Designing a minibinder against a Bifidobacterium DNA-cytosine methyltransferase

The target is a DNA-cytosine methyltransferase from Bifidobacterium.

Target sequence: MGNMSLNRAARGDSSDEWYTTPATAAVELERHRDALRGRAVHCNADGPDSAFARWLSANAADLRLRRLTLTRWREGAGSLLDPDGCGDRWDWAGDGWEHARLRGDGSYRSRECMRVTAGCDIVVTNPPFSLLSDYVPRMLRAGADLLVIGTLSCAKYARILPYVLDGTLRFGYMCSRMRFRVGDGERVLGNARWLTTLPVRRAPLRPHGDPALLEPLDGRPGVLHVPRLDMLADVPGVYAVPLTFLDVWPLDGWRLRGVFADGPDRHHLGRACVHGRNLFARLCVQRL

Starting binder sequence: MFNKKQVILSYASSEKEADELEKQLNKMSDDELKKLLKVFIELSEDFDKQEDKIQKIIEKIIS

This is the structural model for those sequences.
Amino acid sequence: MGNMSLNRAARGDSSDEWYTTPATAAVELERHRDALRGRAVHCNADGPDSAFARWLSANAADLRLRRLTLTRWREGAGSLLDPDGCGDRWDWAGDGWEHARLRGDGSYRSRECMRVTAGCDIVVTNPPFSLLSDYVPRMLRAGADLLVIGTLSCAKYARILPYVLDGTLRFGYMCSRMRFRVGDGERVLGNARWLTTLPVRRAPLRPHGDPALLEPLDGRPGVLHVPRLDMLADVPGVYAVPLTFLDVWPLDGWRLRGVFADGPDRHHLGRACVHGRNLFARLCVQRL
Amino acid sequence: MFNKKQVILSYASSEKEADELEKQLNKMSDDELKKLLKVFIELSEDFDKQEDKIQKIIEKIIS
Repeated sequence: MGNMSLNRAARGDSSDEWYTTPATAAVELERHRDALRGRAVHCNADGPDSAFARWLSANAADLRLRRLTLTRWREGAGSLLDPDGCGDRWDWAGDGWEHARLRGDGSYRSRECMRVTAGCDIVVTNPPFSLLSDYVPRMLRAGADLLVIGTLSCAKYARILPYVLDGTLRFGYMCSRMRFRVGDGERVLGNARWLTTLPVRRAPLRPHGDPALLEPLDGRPGVLHVPRLDMLADVPGVYAVPLTFLDVWPLDGWRLRGVFADGPDRHHLGRACVHGRNLFARLCVQRL
Repeated sequence: MFNKKQVILSYASSEKEADELEKQLNKMSDDELKKLLKVFIELSEDFDKQEDKIQKIIEKIIS
């Protein structure tokens, strides 16, 4: 059980706080050592006990990190309930953390914290899932690379989808069974994914399905529905595939065209149906 | 860090759907949220096979 804080008391039961496990952080971060070497890193939702902070500080010398800075938001900072409360900043000094209180609340979007981000090369953190559509484009506009925890579904969001389609963002190496610490135990989420601007090099998927076994989408005779990735054909054409196609993306000879979901972006192509049954969102992909 | 409501919301197909779902989740008791979370976690263990069920549950909640 971590240290009790005013935020936990204000929110009630601390058993509903989901934290990235050390194993989840280490497995992915180990795959990105070359990309992290020499970098200035900002963990803008973390204190020193986070899995990211622990791994990065433990490896800072080997990676020759130029900087490692943490900032953490403090709920209620400056309010009547916490009038002296401020967010926090920590800077890695090689043998320990140098702590300072921020002037503001420590929000990743605050002017103070955005200046820290602008002085760094990459953000590494687990941002709140509800804030991903603000967080992702804000960090990219600040010029930062990303290596953050997100979700399978966030790839369909209007504020994120364009970056997935243009190759700026992709899923990381860990693509299933991501573990989180909750209360005194651990839980696994099937829909959590690393979201990154960093290169990810995978063994290529080798599709060998038979396109004659695939049915077209209702009203879209040129688009074949692929219920599972193992049914994908290696034949020129347009396919509606599960979102988990992004777990094997990038893939040479293929192009992402959009998503069969309702939404305001021009690449939101409308819901996919087969035999009158609406489907969960599918990616529109093309084999060239 | 996130909480169970945010986990449930992470299954939404769009920002708009997440907003609509959140309005309904805010009306639910903690026990109702725990039951709903358990269903989504179990279904997402086999996400490719169960994603259509997840979508149907969300559509029912926000309808």

Every structure here, and every verdict on whether binding improves, weakens or holds, is computed rather than measured.

Round 1 changes binder Phe2 to Leu and Phe47 to Tyr, and the calculation favors the pair, making it the running best. Leu2 keeps the backbone hydrogen bond to target Trp18 and still sits against target Trp18, Asn126, Phe129 and Phe180, trading Leu189 for Pro128. Tyr47 stays on target Leu152 and Asn191 but leaves Phe280. Binder Gln6 and Glu15 also gain contacts, so the binder may settle better overall, though neither replacement can be credited alone.

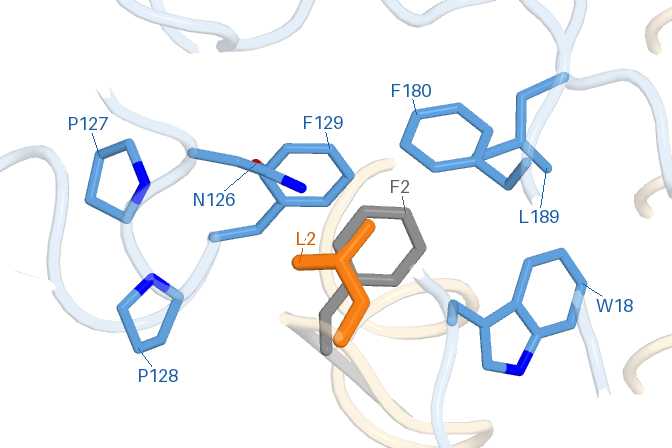
Binder Phe2 to Leu near target Trp18, Pro128, Phe129 and Phe180, with the old side chain gray, the new one orange and target residues blue. Each close-up shows one of several predicted models, with close polar atoms joined by dashes; the text counts only contacts that most of the models share.

Round 2 tries Gln6 to Met, Tyr11 to Leu and Glu15 to Tyr, which are strongly disfavored. The binder can no longer be placed reliably, so only the old contacts offer clues. Gln6 hydrogen bonds to target Phe129 and Ser130, Tyr11 to target Asn191, and Glu15 to target Ser133 and the backbone of Ala158 and Arg159. Disturbing all these polar anchors at once is probably too much.

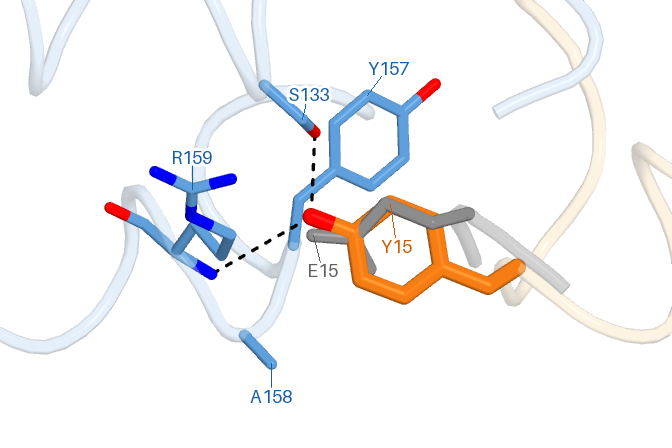
Binder Glu15 to Tyr, with target Ser133, Tyr157, Ala158 and Arg159.

In round 3, Tyr11 to Phe, Asp48 to Glu and Glu51 to Gln leave the prediction about level and are not kept. Phe11 gives up the hydrogen bond to target Asn191 but adds packing against Leu189. Glu48 still bonds to target Thr244, while Gln51 loses the salt bridge to target Arg282. Either the lost bonds matter little or the gains offset them.

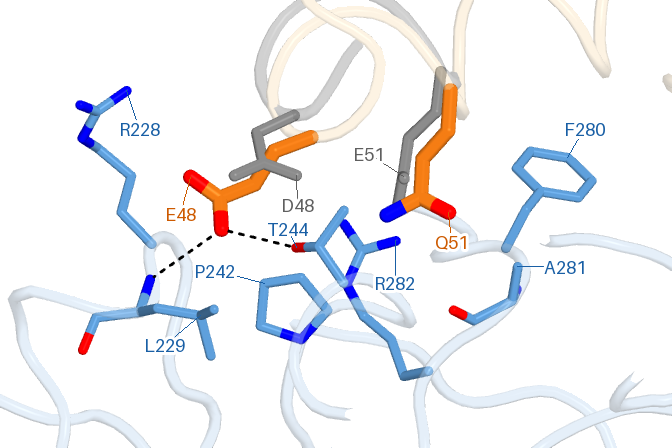
Binder Asp48 to Glu and Glu51 to Gln, with target Pro242, Thr244, Ala281 and Arg282.

Round 4 brings Met1 to Lys and Ser14 to Met, and the calculation heavily disfavors them. Lys1 adds a salt bridge to target Glu17, and Met14 reaches target Lys156, Ala261 and His268, where serine only grazed Tyr157. These gains do not explain the result. Binder Leu2, Lys4 and Gln6 all lose contacts, which may mean the N-terminal segment is seated less well.

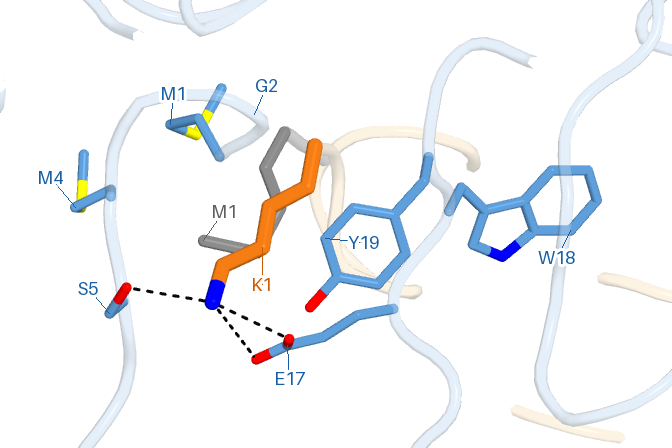
Binder Met1 to Lys, with target Glu17, Trp18 and Tyr19.

Round 5 combines Met1 to Tyr, Leu2 to Asp and Tyr47 to Gln, a set disfavored by a wide margin. Tyr1 keeps methionine's neighbors. Asp2 finds hydrogen bonds to target Asn126 and the Phe129 backbone but stops packing against Trp18 and Phe180, and stripping water from a carboxylate among aromatic rings is likely costly. Gln47 also loses target Leu152, and binder Glu15 loses its bonds to the target backbone.

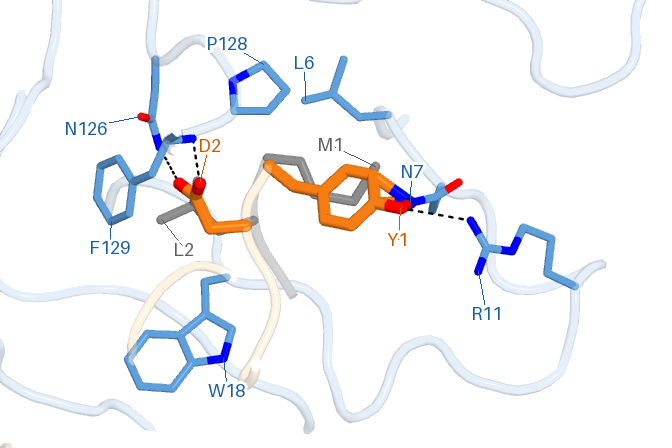
Binder Leu2 to Asp and Met1 to Tyr, with target Trp18, Asn126, Pro128 and Phe129.

Round 6 changes Leu2 to Phe, Lys4 to Leu and Tyr47 to Phe, and is disfavored. Positions 2 and 47 revert to their starting residues and roughly their starting contacts. Leu4, meanwhile, cannot make lysine's salt bridge to target Asp16. Undoing round 1 and losing that charge pair could both contribute.

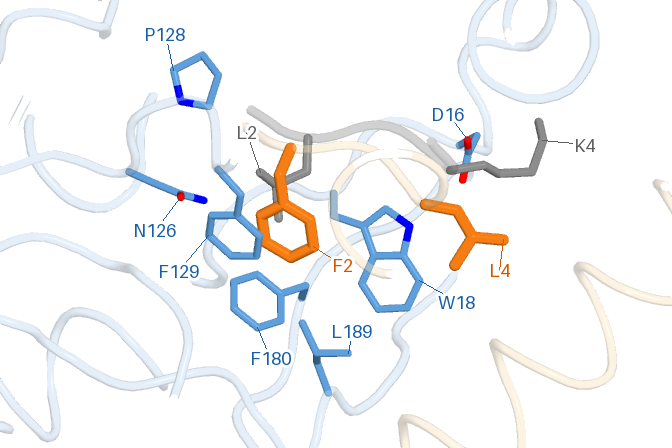
Binder Leu2 to Phe and Lys4 to Leu, with target Asp16, Trp18, Phe129 and Phe180.

For round 7 the replacements are Ala12 to Val, Ser13 to Met and Glu15 to Gln, which the calculation sharply disfavors. Val12 adds a backbone hydrogen bond to target Ser153, and Met13 lies against target Ser153, Lys156 and Ala281. Gln15, however, loses glutamate's whole hydrogen bond network, suggesting that this site prefers a carboxylate to a similarly sized amide. Binder Leu2 also loses its packing against target Trp18.

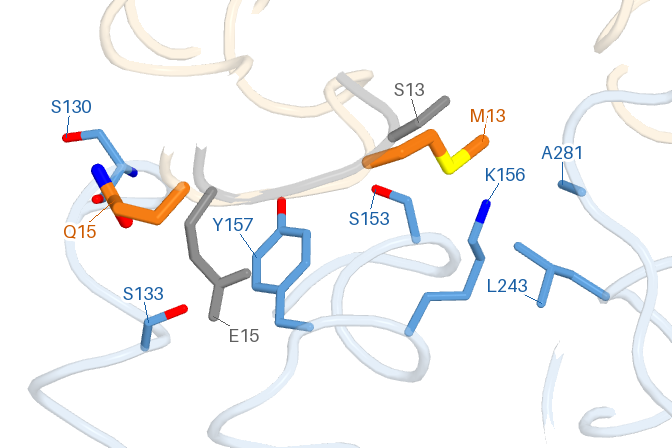
Binder Glu15 to Gln and Ser13 to Met, with target Ser133, Ser153, Lys156 and Tyr157.

Round 8 makes Leu2 to Tyr, Asn3 to Ser and Tyr11 to Phe. The set is favored and replaces the round 1 design as the running best. Tyr2 keeps the backbone bond to target Trp18 and puts a ring among target Trp18, Phe129 and Phe180, plausibly filling that pocket better. Position 3 goes from marginal contact to nothing steady, and Phe11 again picks up target Leu189. Phe11 also appeared in the neutral round 3, which hints at Tyr2 as the contributor without isolating it.

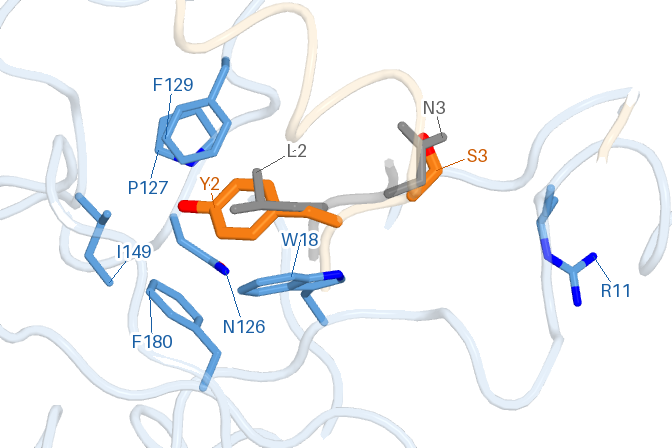
Binder Leu2 to Tyr and Asn3 to Ser, with target Trp18, Asn126, Phe129, Ile149 and Phe180.

Round 9 pairs Glu15 to Pro with Tyr47 to Phe and is strongly disfavored. Pro15 still touches target Ser133 and Tyr157, but its side chain cannot form glutamate's hydrogen bonds. Phe47 keeps its packing and loses a hydrogen bond to target Ser153. Position 15 looks the likelier cause, since Phe47 was part of a smaller drop in round 6.

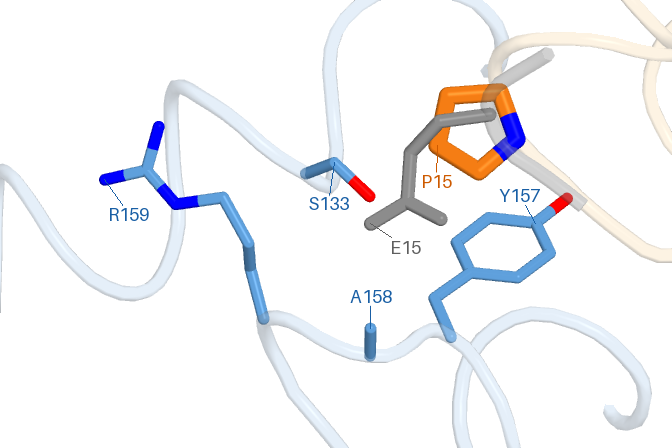
Binder Glu15 to Pro, with target Ser133, Tyr157, Ala158 and Arg159.

Round 10 introduces Tyr2 to Val, Ala12 to Phe and Gln55 to Phe, and the calculation disfavors them severely. No dependable bound arrangement emerges. Valine may be too small for the aromatic pocket, or the new rings may crowd target Tyr157 and Phe280, the partners of binder Ala12 and Gln55 respectively.

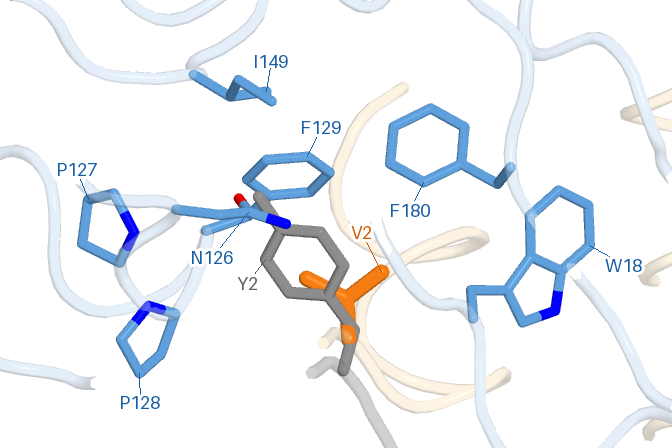
Binder Tyr2 to Val, with target Trp18, Phe129 and Phe180.

In round 11, Tyr2 to Phe, Lys34 to Ala and Tyr47 to Gly come out disfavored. Phe2 retains the pocket contacts, but Ala34 drops a salt bridge to target Asp16, and Gly47 has no side chain to cover target Leu152 and Asn191. Glycine also tends to weaken helices. Binder Gln6 loses its bonds to the target backbone as well, so several causes are possible.

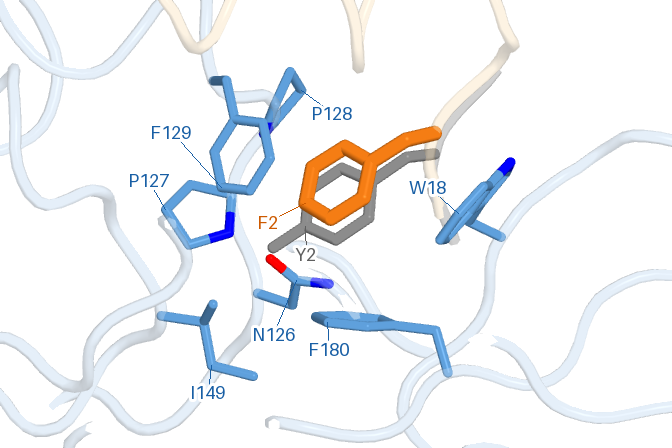
Binder Tyr2 to Phe, with target Trp18, Pro128, Phe129 and Phe180.

Round 12 tests Gln6 to Glu, Lys38 to Glu and Asp48 to Glu. The calculation is about indifferent, and the running best stands. Glu6 preserves the hydrogen bonds to target Phe129 and Ser130, and Glu48 the one to target Thr244, which may explain the tolerance. Glu38 forms a new salt bridge to target Arg187, with no net benefit in this combination.

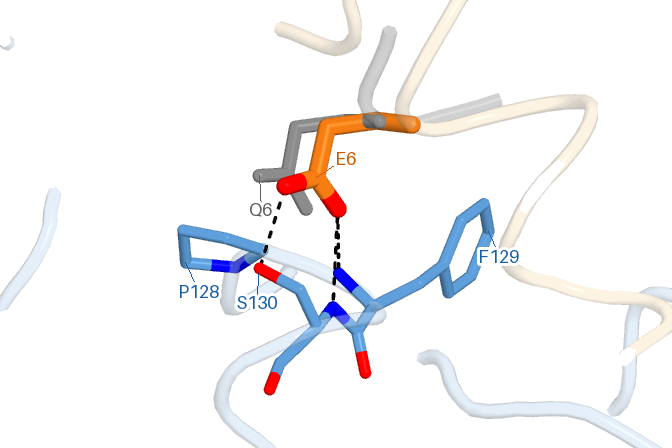
Binder Gln6 to Glu, with target Pro128, Phe129 and Ser130.

Round 13, with Ile41 to Ala and Asp48 to Glu, is essentially neutral and is not carried forward. Ala41 still touches target Trp18, and Glu48 still hydrogen bonds to target Thr244. Side chain size seems to matter little at either spot.

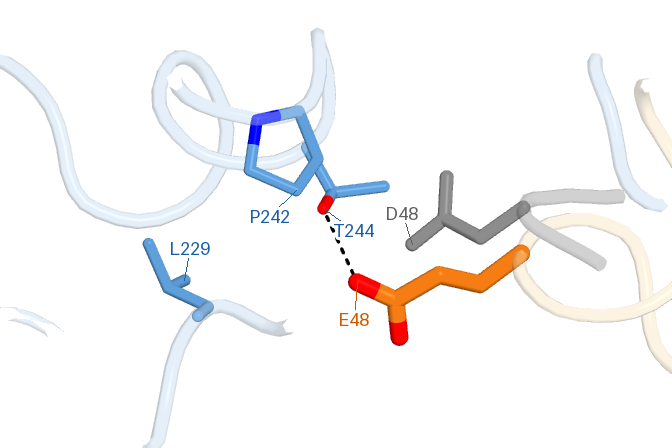
Binder Asp48 to Glu, with target Leu229, Pro242 and Thr244.

Round 14 changes Ala18 to Met, Glu22 to Gln and Lys38 to Glu. Favored by the calculation, this becomes the running best. None of the old residues had a steady target contact, and Gln22 still has none. The longer Met18 reaches target Ser130 and Tyr157, while Glu38 pairs with target Arg187, which lysine would tend to repel. That bridge also formed in the neutral round 12, so Met18 is a plausible but unproven source of the gain.

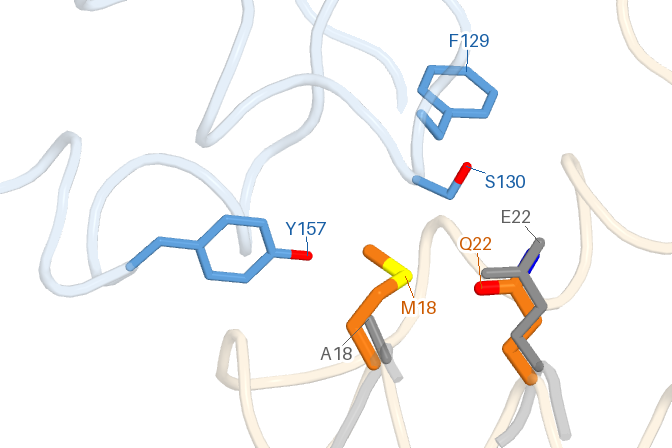
Binder Ala18 to Met and Glu22 to Gln, with target Phe129, Ser130 and Tyr157.

Round 15 tries Gln6 to Tyr, Asp30 to Tyr and Gln55 to Met, and the result is heavily disfavored. Tyr30 removes a negative charge close to target Asp16, and Met55 stays against target Phe280, neither of which looks harmful. Tyr6 rests on target Ser130 but makes none of glutamine's hydrogen bonds, the most likely reason for the loss.

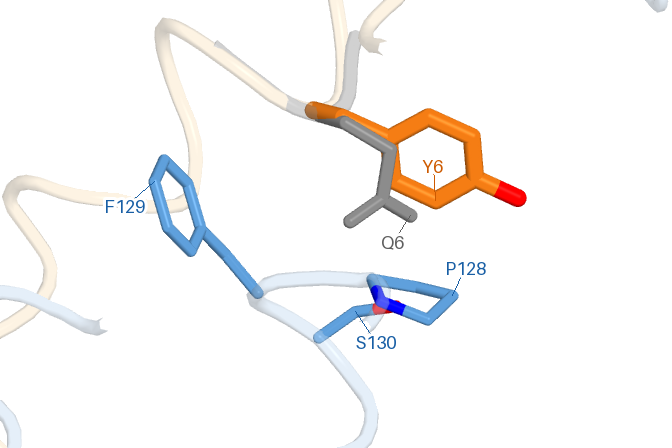
Binder Gln6 to Tyr, with target Pro128, Phe129 and Ser130.

The best design overall comes from round 14. It carries Phe2 to Tyr, Asn3 to Ser, Tyr11 to Phe, Ala18 to Met, Glu22 to Gln, Lys38 to Glu and Phe47 to Tyr. The calculation strongly favors it over the start and predicts its interface with confidence.

Final binder sequence: MYSKKQVILSFASSEKEMDELQKQLNKMSDDELKKLLEVFIELSEDYDKQEDKIQKIIEKIIS

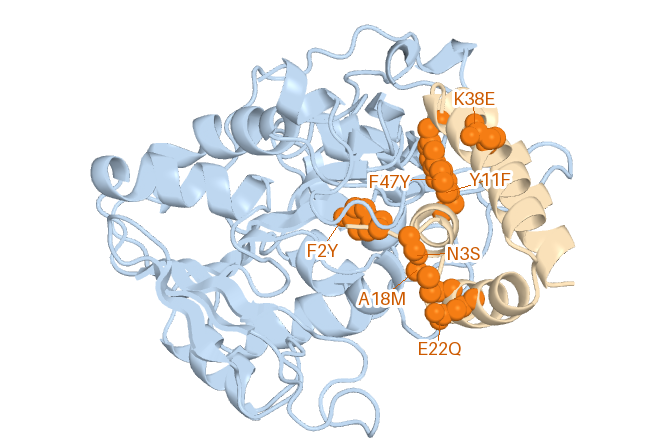
The whole final complex, with the target pale blue, the binder pale orange and side chains that differ from the start as orange spheres.

Since replacements always came in groups, the lessons for single positions are inferences. The predictions favor a large uncharged residue at binder position 2, tyrosine in the best design, among target Trp18, Phe129 and Phe180. They also favor two polar anchors: glutamine or glutamate at position 6 for target Phe129 and Ser130, and glutamate at position 15 for target Ser133 and the Ala158 and Arg159 backbone.

Around these, the favored design places Phe11 on target Leu189, Met18 on target Tyr157 and Tyr47 on target Leu152, with Lys4 facing target Asp16 and Glu38 facing target Arg187. Binder position 41 appears to tolerate alanine, and position 48 either acid. The predictions go against designs with aspartate or valine at position 2, no ring at position 47, or lost hydrogen bonds at position 6 or 15, even when new contacts appear elsewhere.